The starting design is an 85-residue minibinder that lays its first and third helices against a helix and nearby loops of its target, a uracil-DNA glycosylase-like domain-containing protein from Candidatus Woesearchaeota.

Target: MKKESKMNNKLLLIGGYPKGYEEPFHTKTPSGKILRGILKKNKIEAVLFDLWCNEKEENREKLSSKIKLKLLEYHKKGFILVALGRKVQRVLNNYSLPCNYLPHPASRNKNLVLDLEKGLRELNGKL

Starting design: DEFEEEEIILIDLFVEIVREMLQEADDGPFRQFLRRLLARMRKAIDGGRRRALLKLIQENLDALLKYLEEEDREERRIRRRRRRR

This is the structural model for those sequences.
């Protein structure tokens, strides 16, 4: 192993809506506690992002022009777009935005949460 | 030179977003800006000027995001004033 000059990948972790809080995956939510705990434990830096402002807009599954432009800008800047959960993945695919899928952090299945942690480590350290 | 698949995706998505914004925009300077931008992109596409097109898209992507952020900030200010009674 001769060349170890690598930088961590830039990750955009994409969820649905902030559940009344001022930021995506707020520490007071179950999903926020789990996701941010994984990121801290593994020393992974990531940008957290929500597609919608509330549940009503999430149920419509339509992305605003502002959100689409932000996603395009992140993509152009070299961010790996990571859909957290199948709904987010489906919506991004409907708009032809390339993304990776990982399980949503609020899954009650511990194996999916372990899959999320493994996936985040792999995406963060990709060579 | 040939465009990468990611560049083609960017072009197609950005053009579609501008078209959508144009359909929804009220008459005024912003609507005229969107119309001119779309025309410039179409001209660059028709002329095969892909590097010029990518530069045009990058510059206007940044400008549109700034514009939309400012509109959101102003909307929030107005909404806060209306909620106080």
């Amino acid at each position: 192993m001769k060349k170890e000059s690598k930088m961590n990948n830039k990750l955009l972790l994409i969820g649905g809506y902030p559940k009344g809080y001022e930021e995506p995956f707020h520490t007071k939510t179950p999903s926020g506690k789990i996701l941010r705990g994984i990121l801290k434990k593994n020393k992974i830096e990531a940008v957290l992002f929500d597609l919608w402002c509330n549940e009503k807009e999430e149920n419509r599954e339509k992305l605003s022009s502002k959100i689409k432009l932000k996603l395009l800008e992140y993509h152009k800047k070299g961010f790996i777009l990571v859909a957290l959960g199948r709904k987010v993945q489906r919506v991004l695919n409907n708009y032809s935005l390339p993304c990776n899928y990982l399980p949503h952090p609020a899954s009650r299945n511990k194996n999916l949460v372990l899959d999320l942690e493994k996936g985040l480590r792999e995406l963060n350290g990709k060579l | 030179d040939e465009f990468e698949e990611e560049e083609i995706i960017l072009i197609d998505l950005f053009v579609e977003i501008v078209r959508e914004m144009l359909q929804e925009a009220d008459d005024g300077p912003f609507r005229q800006f969107l119309r001119r931008l779309l025309a410039r992109m179409r001209k660059a596409i028709d002329g095969g000027r892909r590097r010029a097109l990518l530069k045009l898209i990058q510059e206007n992507l940044d400008a549109l995001l700034k514009y939309l952020e400012e509109e959101d900030r102003e909307e929030r200010r107005i909404r806060r004033r209306r909620r106080r009674r």

Binder L10, L13, F14 and I17 on helix 1, with L61, L64 and L65 on helix 3, cover a hydrophobic patch around target L69 and L72. At its rim, binder E20, E69 and D72 form salt bridges with target K68, K70 and K66, respectively. All structures and effects on binding here are computed, not measured. Each candidate is made from the best design so far, the parent sequence.

With E6->L + I17->H + Q58->D, predicted affinity decreases sharply. In the parent, E6 rests on target H75, I17 on target S65, K68 and L69, and Q58 on target K76. The candidate cannot be placed reliably, so its contacts are unknown. A polar histidine beside the hydrophobic patch may be costly, but the swaps cannot be judged separately.

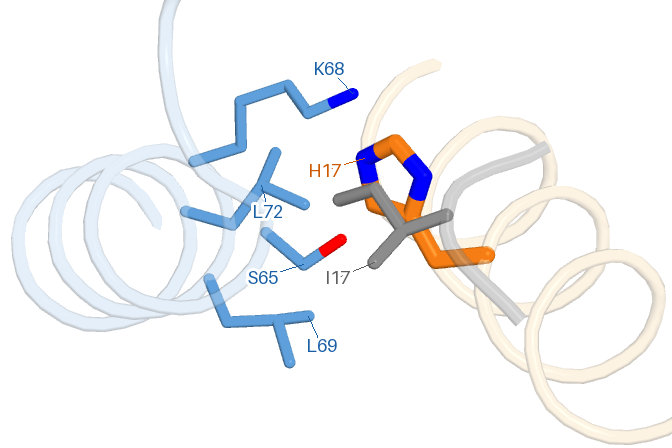
Binder I17->H beside target S65, K68, L69 and L72, with the old side chain gray, the new one orange and target residues blue. Here and below, any dashes link polar atoms that lie close in one sampled model; the discussion ignores those that don't recur across predictions.

E69->V is predicted to bind more weakly. The glutamate on helix 3 lies against target K66 and pairs with target K70, whereas valine only grazes K66. Binder I9 picks up target S96, but that apparently cannot make up for removing an acid from between these lysines.

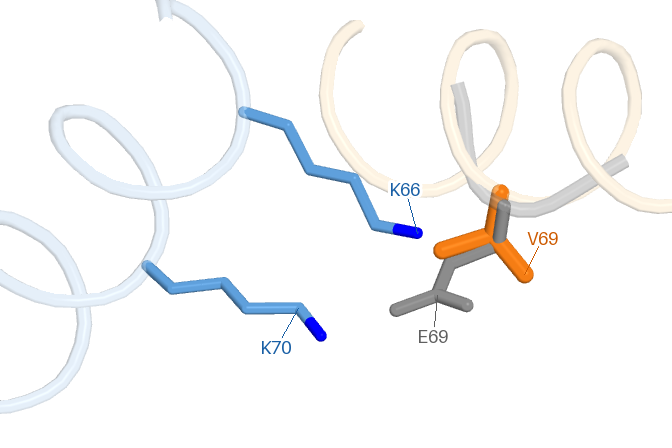
Binder E69->V with target K66 and K70.

F14->L is computed to be strongly unfavorable. From helix 1, phenylalanine spans target L69 and L72, while leucine reaches only L72. Both side chains are hydrophobic, so the likely difference is the ring's size and shape, which let it cover the middle of the patch.

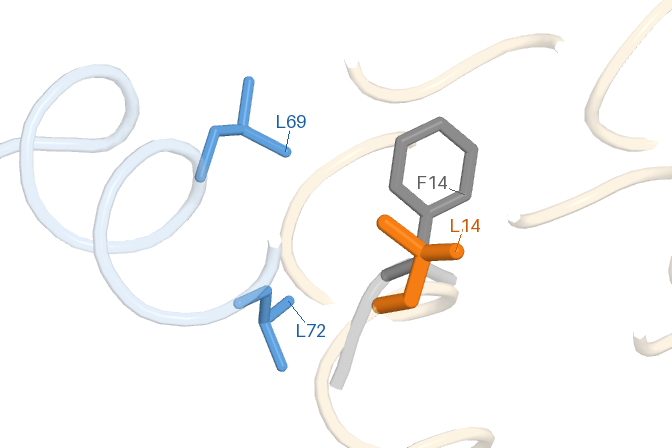
Binder F14->L facing target L69 and L72.

For L13->V, predicted affinity increases, and the swap enters the parent sequence. Leucine touches target L72, S96 and L97, and valine keeps L72 and S96. Elsewhere, binder L10 gains target K76 and binder E24 forms a salt bridge with target K62, while binder E6 leaves target H75. The shorter side chain may let helix 1 settle more comfortably along the site.

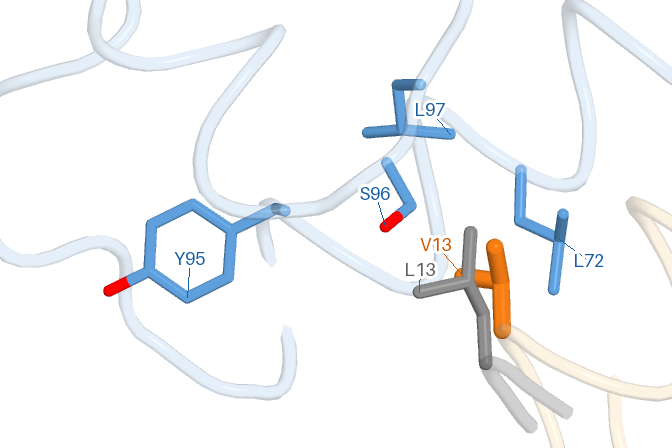
Binder L13->V near target L72, Y95, S96 and L97.

Predicted binding is reduced by M21->I. Either residue contacts target S65, but the salt bridges from binder E24 to target K62 and from binder E69 to target K66 disappear, and binder L61 shifts from target L69 to L72. Perhaps the branched isoleucine fits this part of helix 1 less easily than flexible methionine.

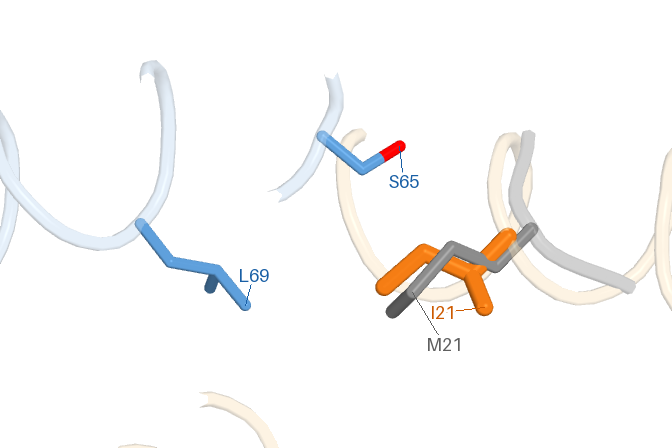
Binder M21->I with target S65 and L69.

The combination E20->D + L64->I + L68->Y is computed to be unfavorable. D20 retains the salt bridge to target K68, and I64 sits more closely against target L69, but Y68 holds only target K66 where leucine also met S65. Despite some new contacts elsewhere, binder V13 loses target S96, and binder E24 and E69 lose their salt bridges to target K62 and K66. Those losses may outweigh the gains, though no single swap can be blamed.

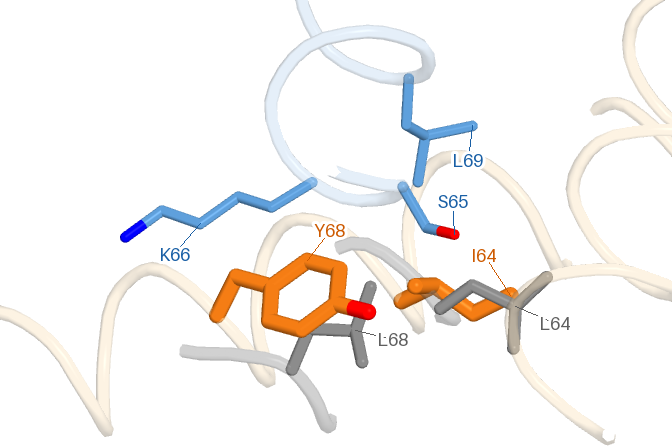
Binder L68->Y and L64->I beside target S65, K66 and L69.

L68->F leaves predicted binding essentially unchanged. The ring keeps leucine's contacts with target S65 and K66 and extends to target L69. There seems to be room for it on helix 3, but the extra contact brings no clear benefit, and the parent keeps leucine.

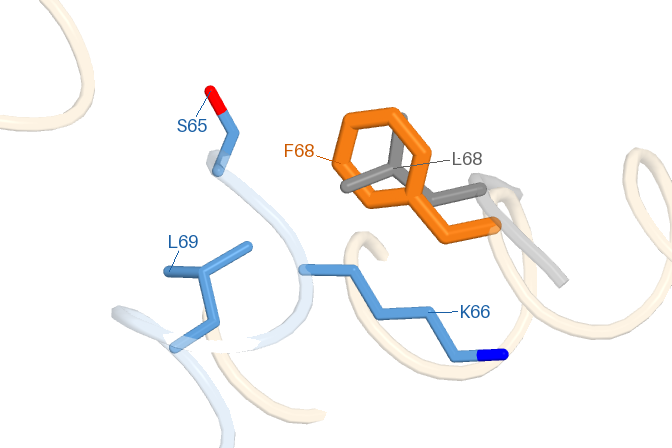
Binder L68->F with target S65, K66 and L69.

The candidate L10->V + Q58->D + R85->Q is predicted to bind more tightly and becomes the parent sequence. V10 touches target L72 and K76, as leucine did. At position 58, a hydrogen bond to target K76 gives way to a salt bridge, and binder L61 now reaches that lysine too. Position 85, in the binder's tail, has no lasting contact in either form. The new charge pair is a plausible cause, but it is not tested alone. Q58->D also appeared in the first candidate, so a combination's result need not apply to each swap in it.

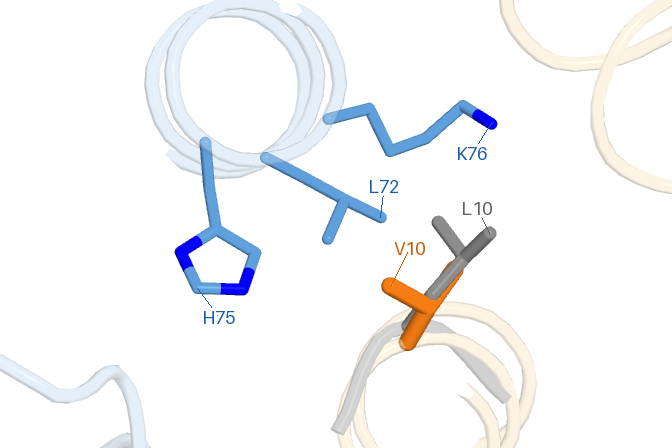
Binder L10->V near target L72, H75 and K76.

Predicted affinity hardly moves with E20->D + L61->I + E69->D, so the parent stays. D20 still pairs with target K68. I61 keeps target K76 but trades target L69 and E73 for L72, and binder L65 also loses E73. D69 holds the salt bridge to target K66 while giving up target K70. Shorter acids appear adequate in this combination.

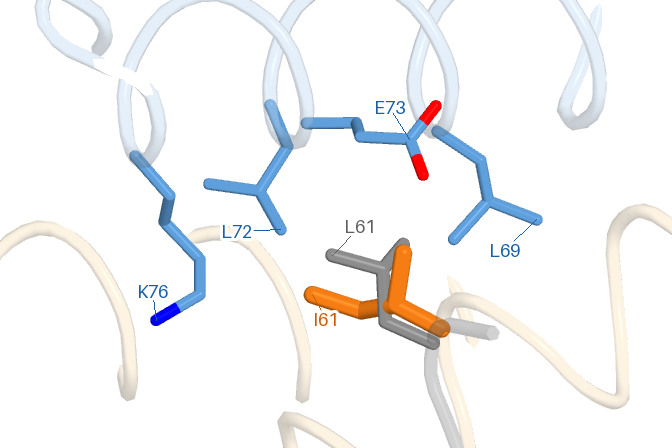
Binder L61->I among target L69, L72, E73 and K76.

I9->Y + M21->R + E69->M reduces predicted binding. The binder adopts a different pose: position 9 moves from target P98 to target K66, K70 and E73, hydrogen bonding to E73. Position 69 leaves those lysines for target H75 and P98, and R21 finds no stable partner in place of target S65. These new contacts reflect a rearranged interface, so they say little about each swap in the original pose.

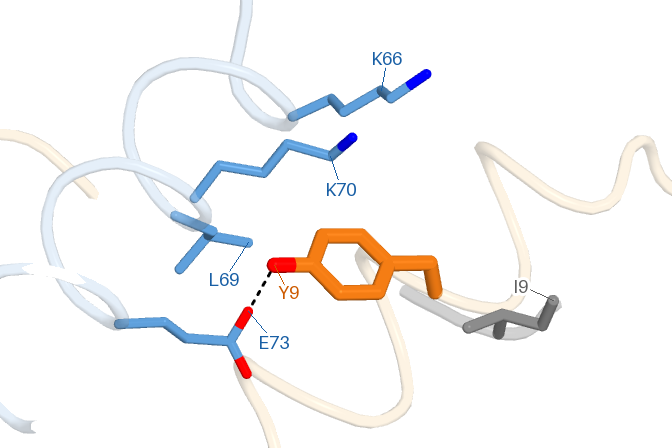
Binder I9->Y with target K66, L69, K70 and E73, the parent superimposed on the candidate's pose.

D72->E is computed to be about neutral and is not kept. Glutamate preserves the salt bridge to target K66 without aspartate's close packing, and binder L64 slips off target L69. Charge probably matters more than side-chain length at this point on helix 3.

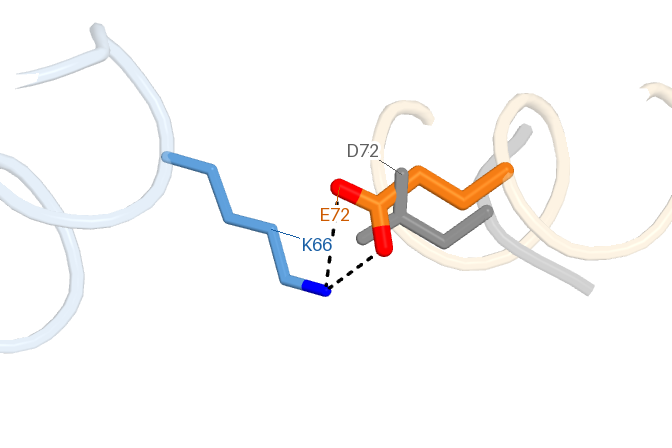
Binder D72->E next to target K66.

With I17->T + D62->R + R84->E, predicted binding is about the same, and the parent stands. T17 retains target K68 and L69 and adds target S65. R62 removes an acid from beside target E73 but scarcely reaches that residue, and position 84 has no persistent contact either way. Binder E24 loses its pairing with target K62. Relief of charge repulsion could be offsetting a loss, or each effect could simply be small.

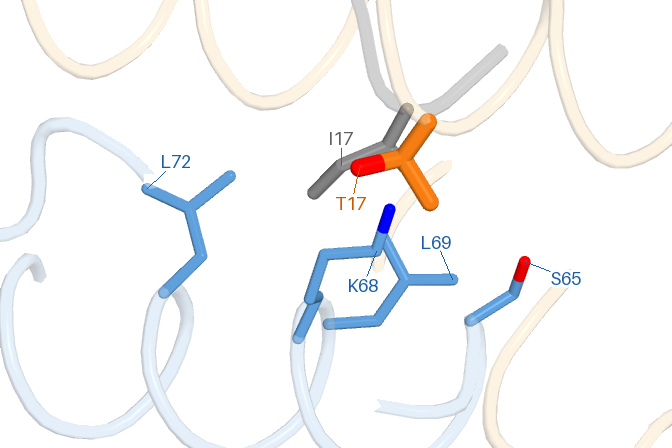
Binder I17->T beside target S65, K68, L69 and L72.

F14->H + E20->K + L64->F is predicted to bind far more weakly. In the parent, F14 covers target L69 and L72, E20 pairs with target K68, and L64 touches target L69. No dependable pose emerges for the candidate, leaving only chemistry as a guide: it puts a polar ring on the hydrophobic patch, a positive charge opposite a lysine, and extra bulk nearby. Any of these could contribute.

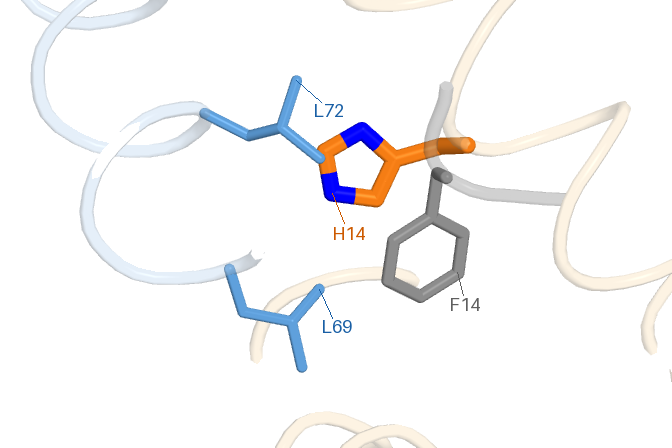
Binder F14->H facing target L69 and L72.

Predicted affinity decreases for I17->V + D58->F + L68->F. V17 adds target S65 and Y95 to isoleucine's contacts, and F68 adds target L69. F58 lies against target K76 but cannot form aspartate's salt bridge. Binder V10 and L61 also lose that lysine, and binder E69 no longer pairs with target K66. Since L68->F alone was neutral in an earlier parent, suspicion falls on the other swaps, especially the loss of the acid.

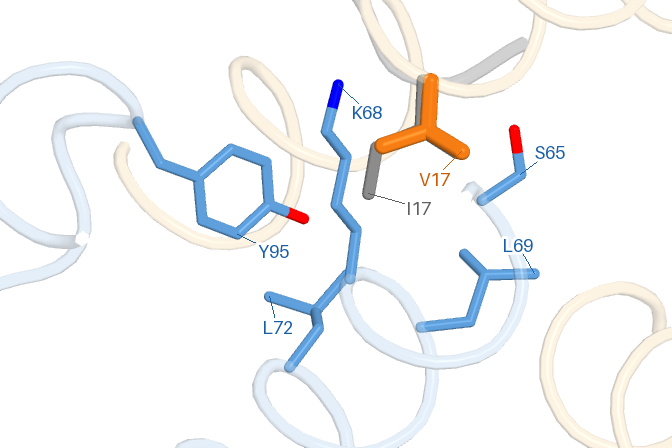
Binder I17->V with target S65, K68, L69, L72 and Y95.

L65->I makes little difference to predicted binding and is not carried forward. Both isomers contact target L69, K70 and E73 from helix 3. Binder M21 gains target L69 as binder L64 loses it, and the salt bridge from binder E69 to target K66 drops out. Either aliphatic shape seems to serve here.

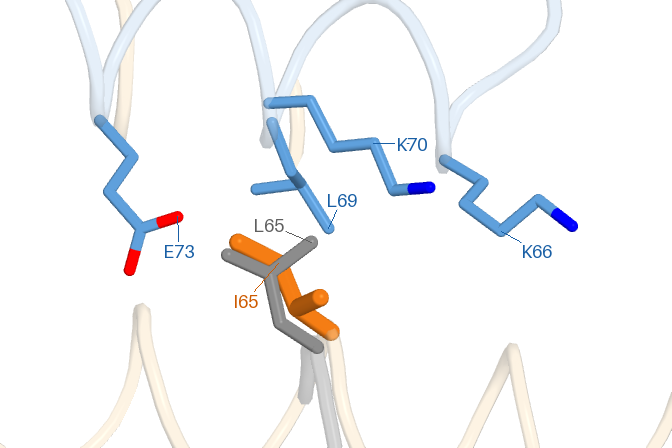
Binder L65->I near target K66, L69, K70 and E73.

F3->E + L61->I + E69->D is predicted to bind about as tightly as the parent, which is retained. Position 3, in a binder loop, makes no regular contact before or after. I61 exchanges target L69 for L72 while keeping target E73 and K76, and binder L65 loses E73. D69 again pairs with target K66 alone, suggesting that an acid here need not reach both lysines.

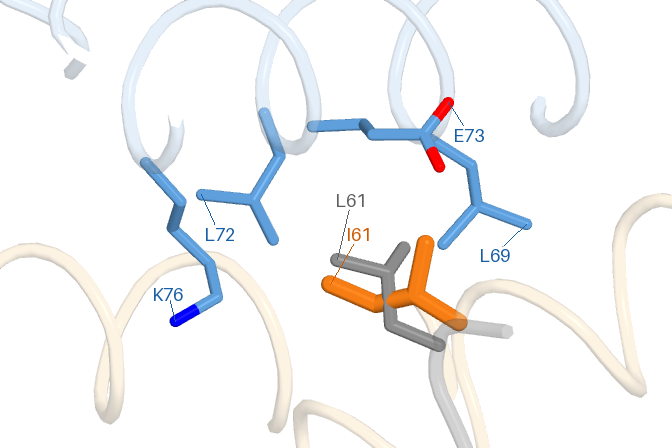
Binder L61->I with target L69, L72, E73 and K76.

The best design overall is the start plus L10->V + L13->V + Q58->D + R85->Q. Its predicted binding is greatly improved over the start, and its interface is modelled with confidence.

Final design: DEFEEEEIIVIDVFVEIVREMLQEADDGPFRQFLRRLLARMRKAIDGGRRRALLKLIDENLDALLKYLEEEDREERRIRRRRRRQ

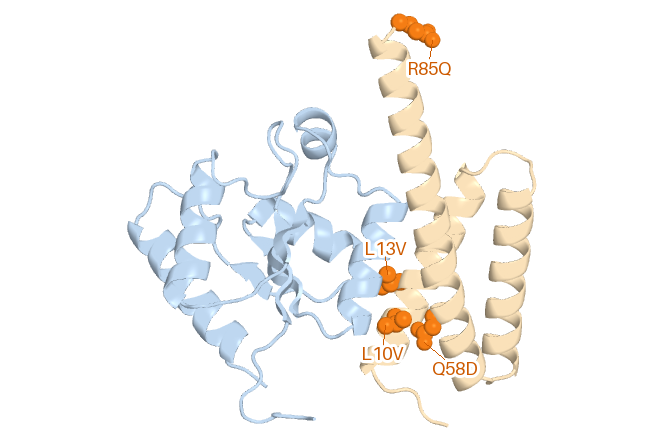
The whole final complex, with the target pale blue, the binder pale orange and side chains that differ from the start as orange spheres.

For this target, the predictions favor a hydrophobic center ringed by acids. The center covers target L69 and L72 with phenylalanine at binder position 14, supported by aliphatic side chains at 10, 13, 17, 61, 64 and 65. Valine is preferred to leucine at 13, and methionine to isoleucine at 21. Isoleucine at 65 and phenylalanine at 68 are tolerated without gain, as is isoleucine at 61 in the combinations tried.

Around the rim, the favored design sets binder E20, E24 and D58 against target K68, K62 and K76, respectively, with binder E69 between target K66 and K70 and binder D72 on K66. Either acid appears acceptable at 20, 69 and 72. The predictions argue against shrinking F14 to leucine or making position 69 hydrophobic. Less certainly, because these swaps come only in combinations, they also disfavor histidine at 14 or 17, a positive charge at 20 or 21, and phenylalanine in place of the acid at 58.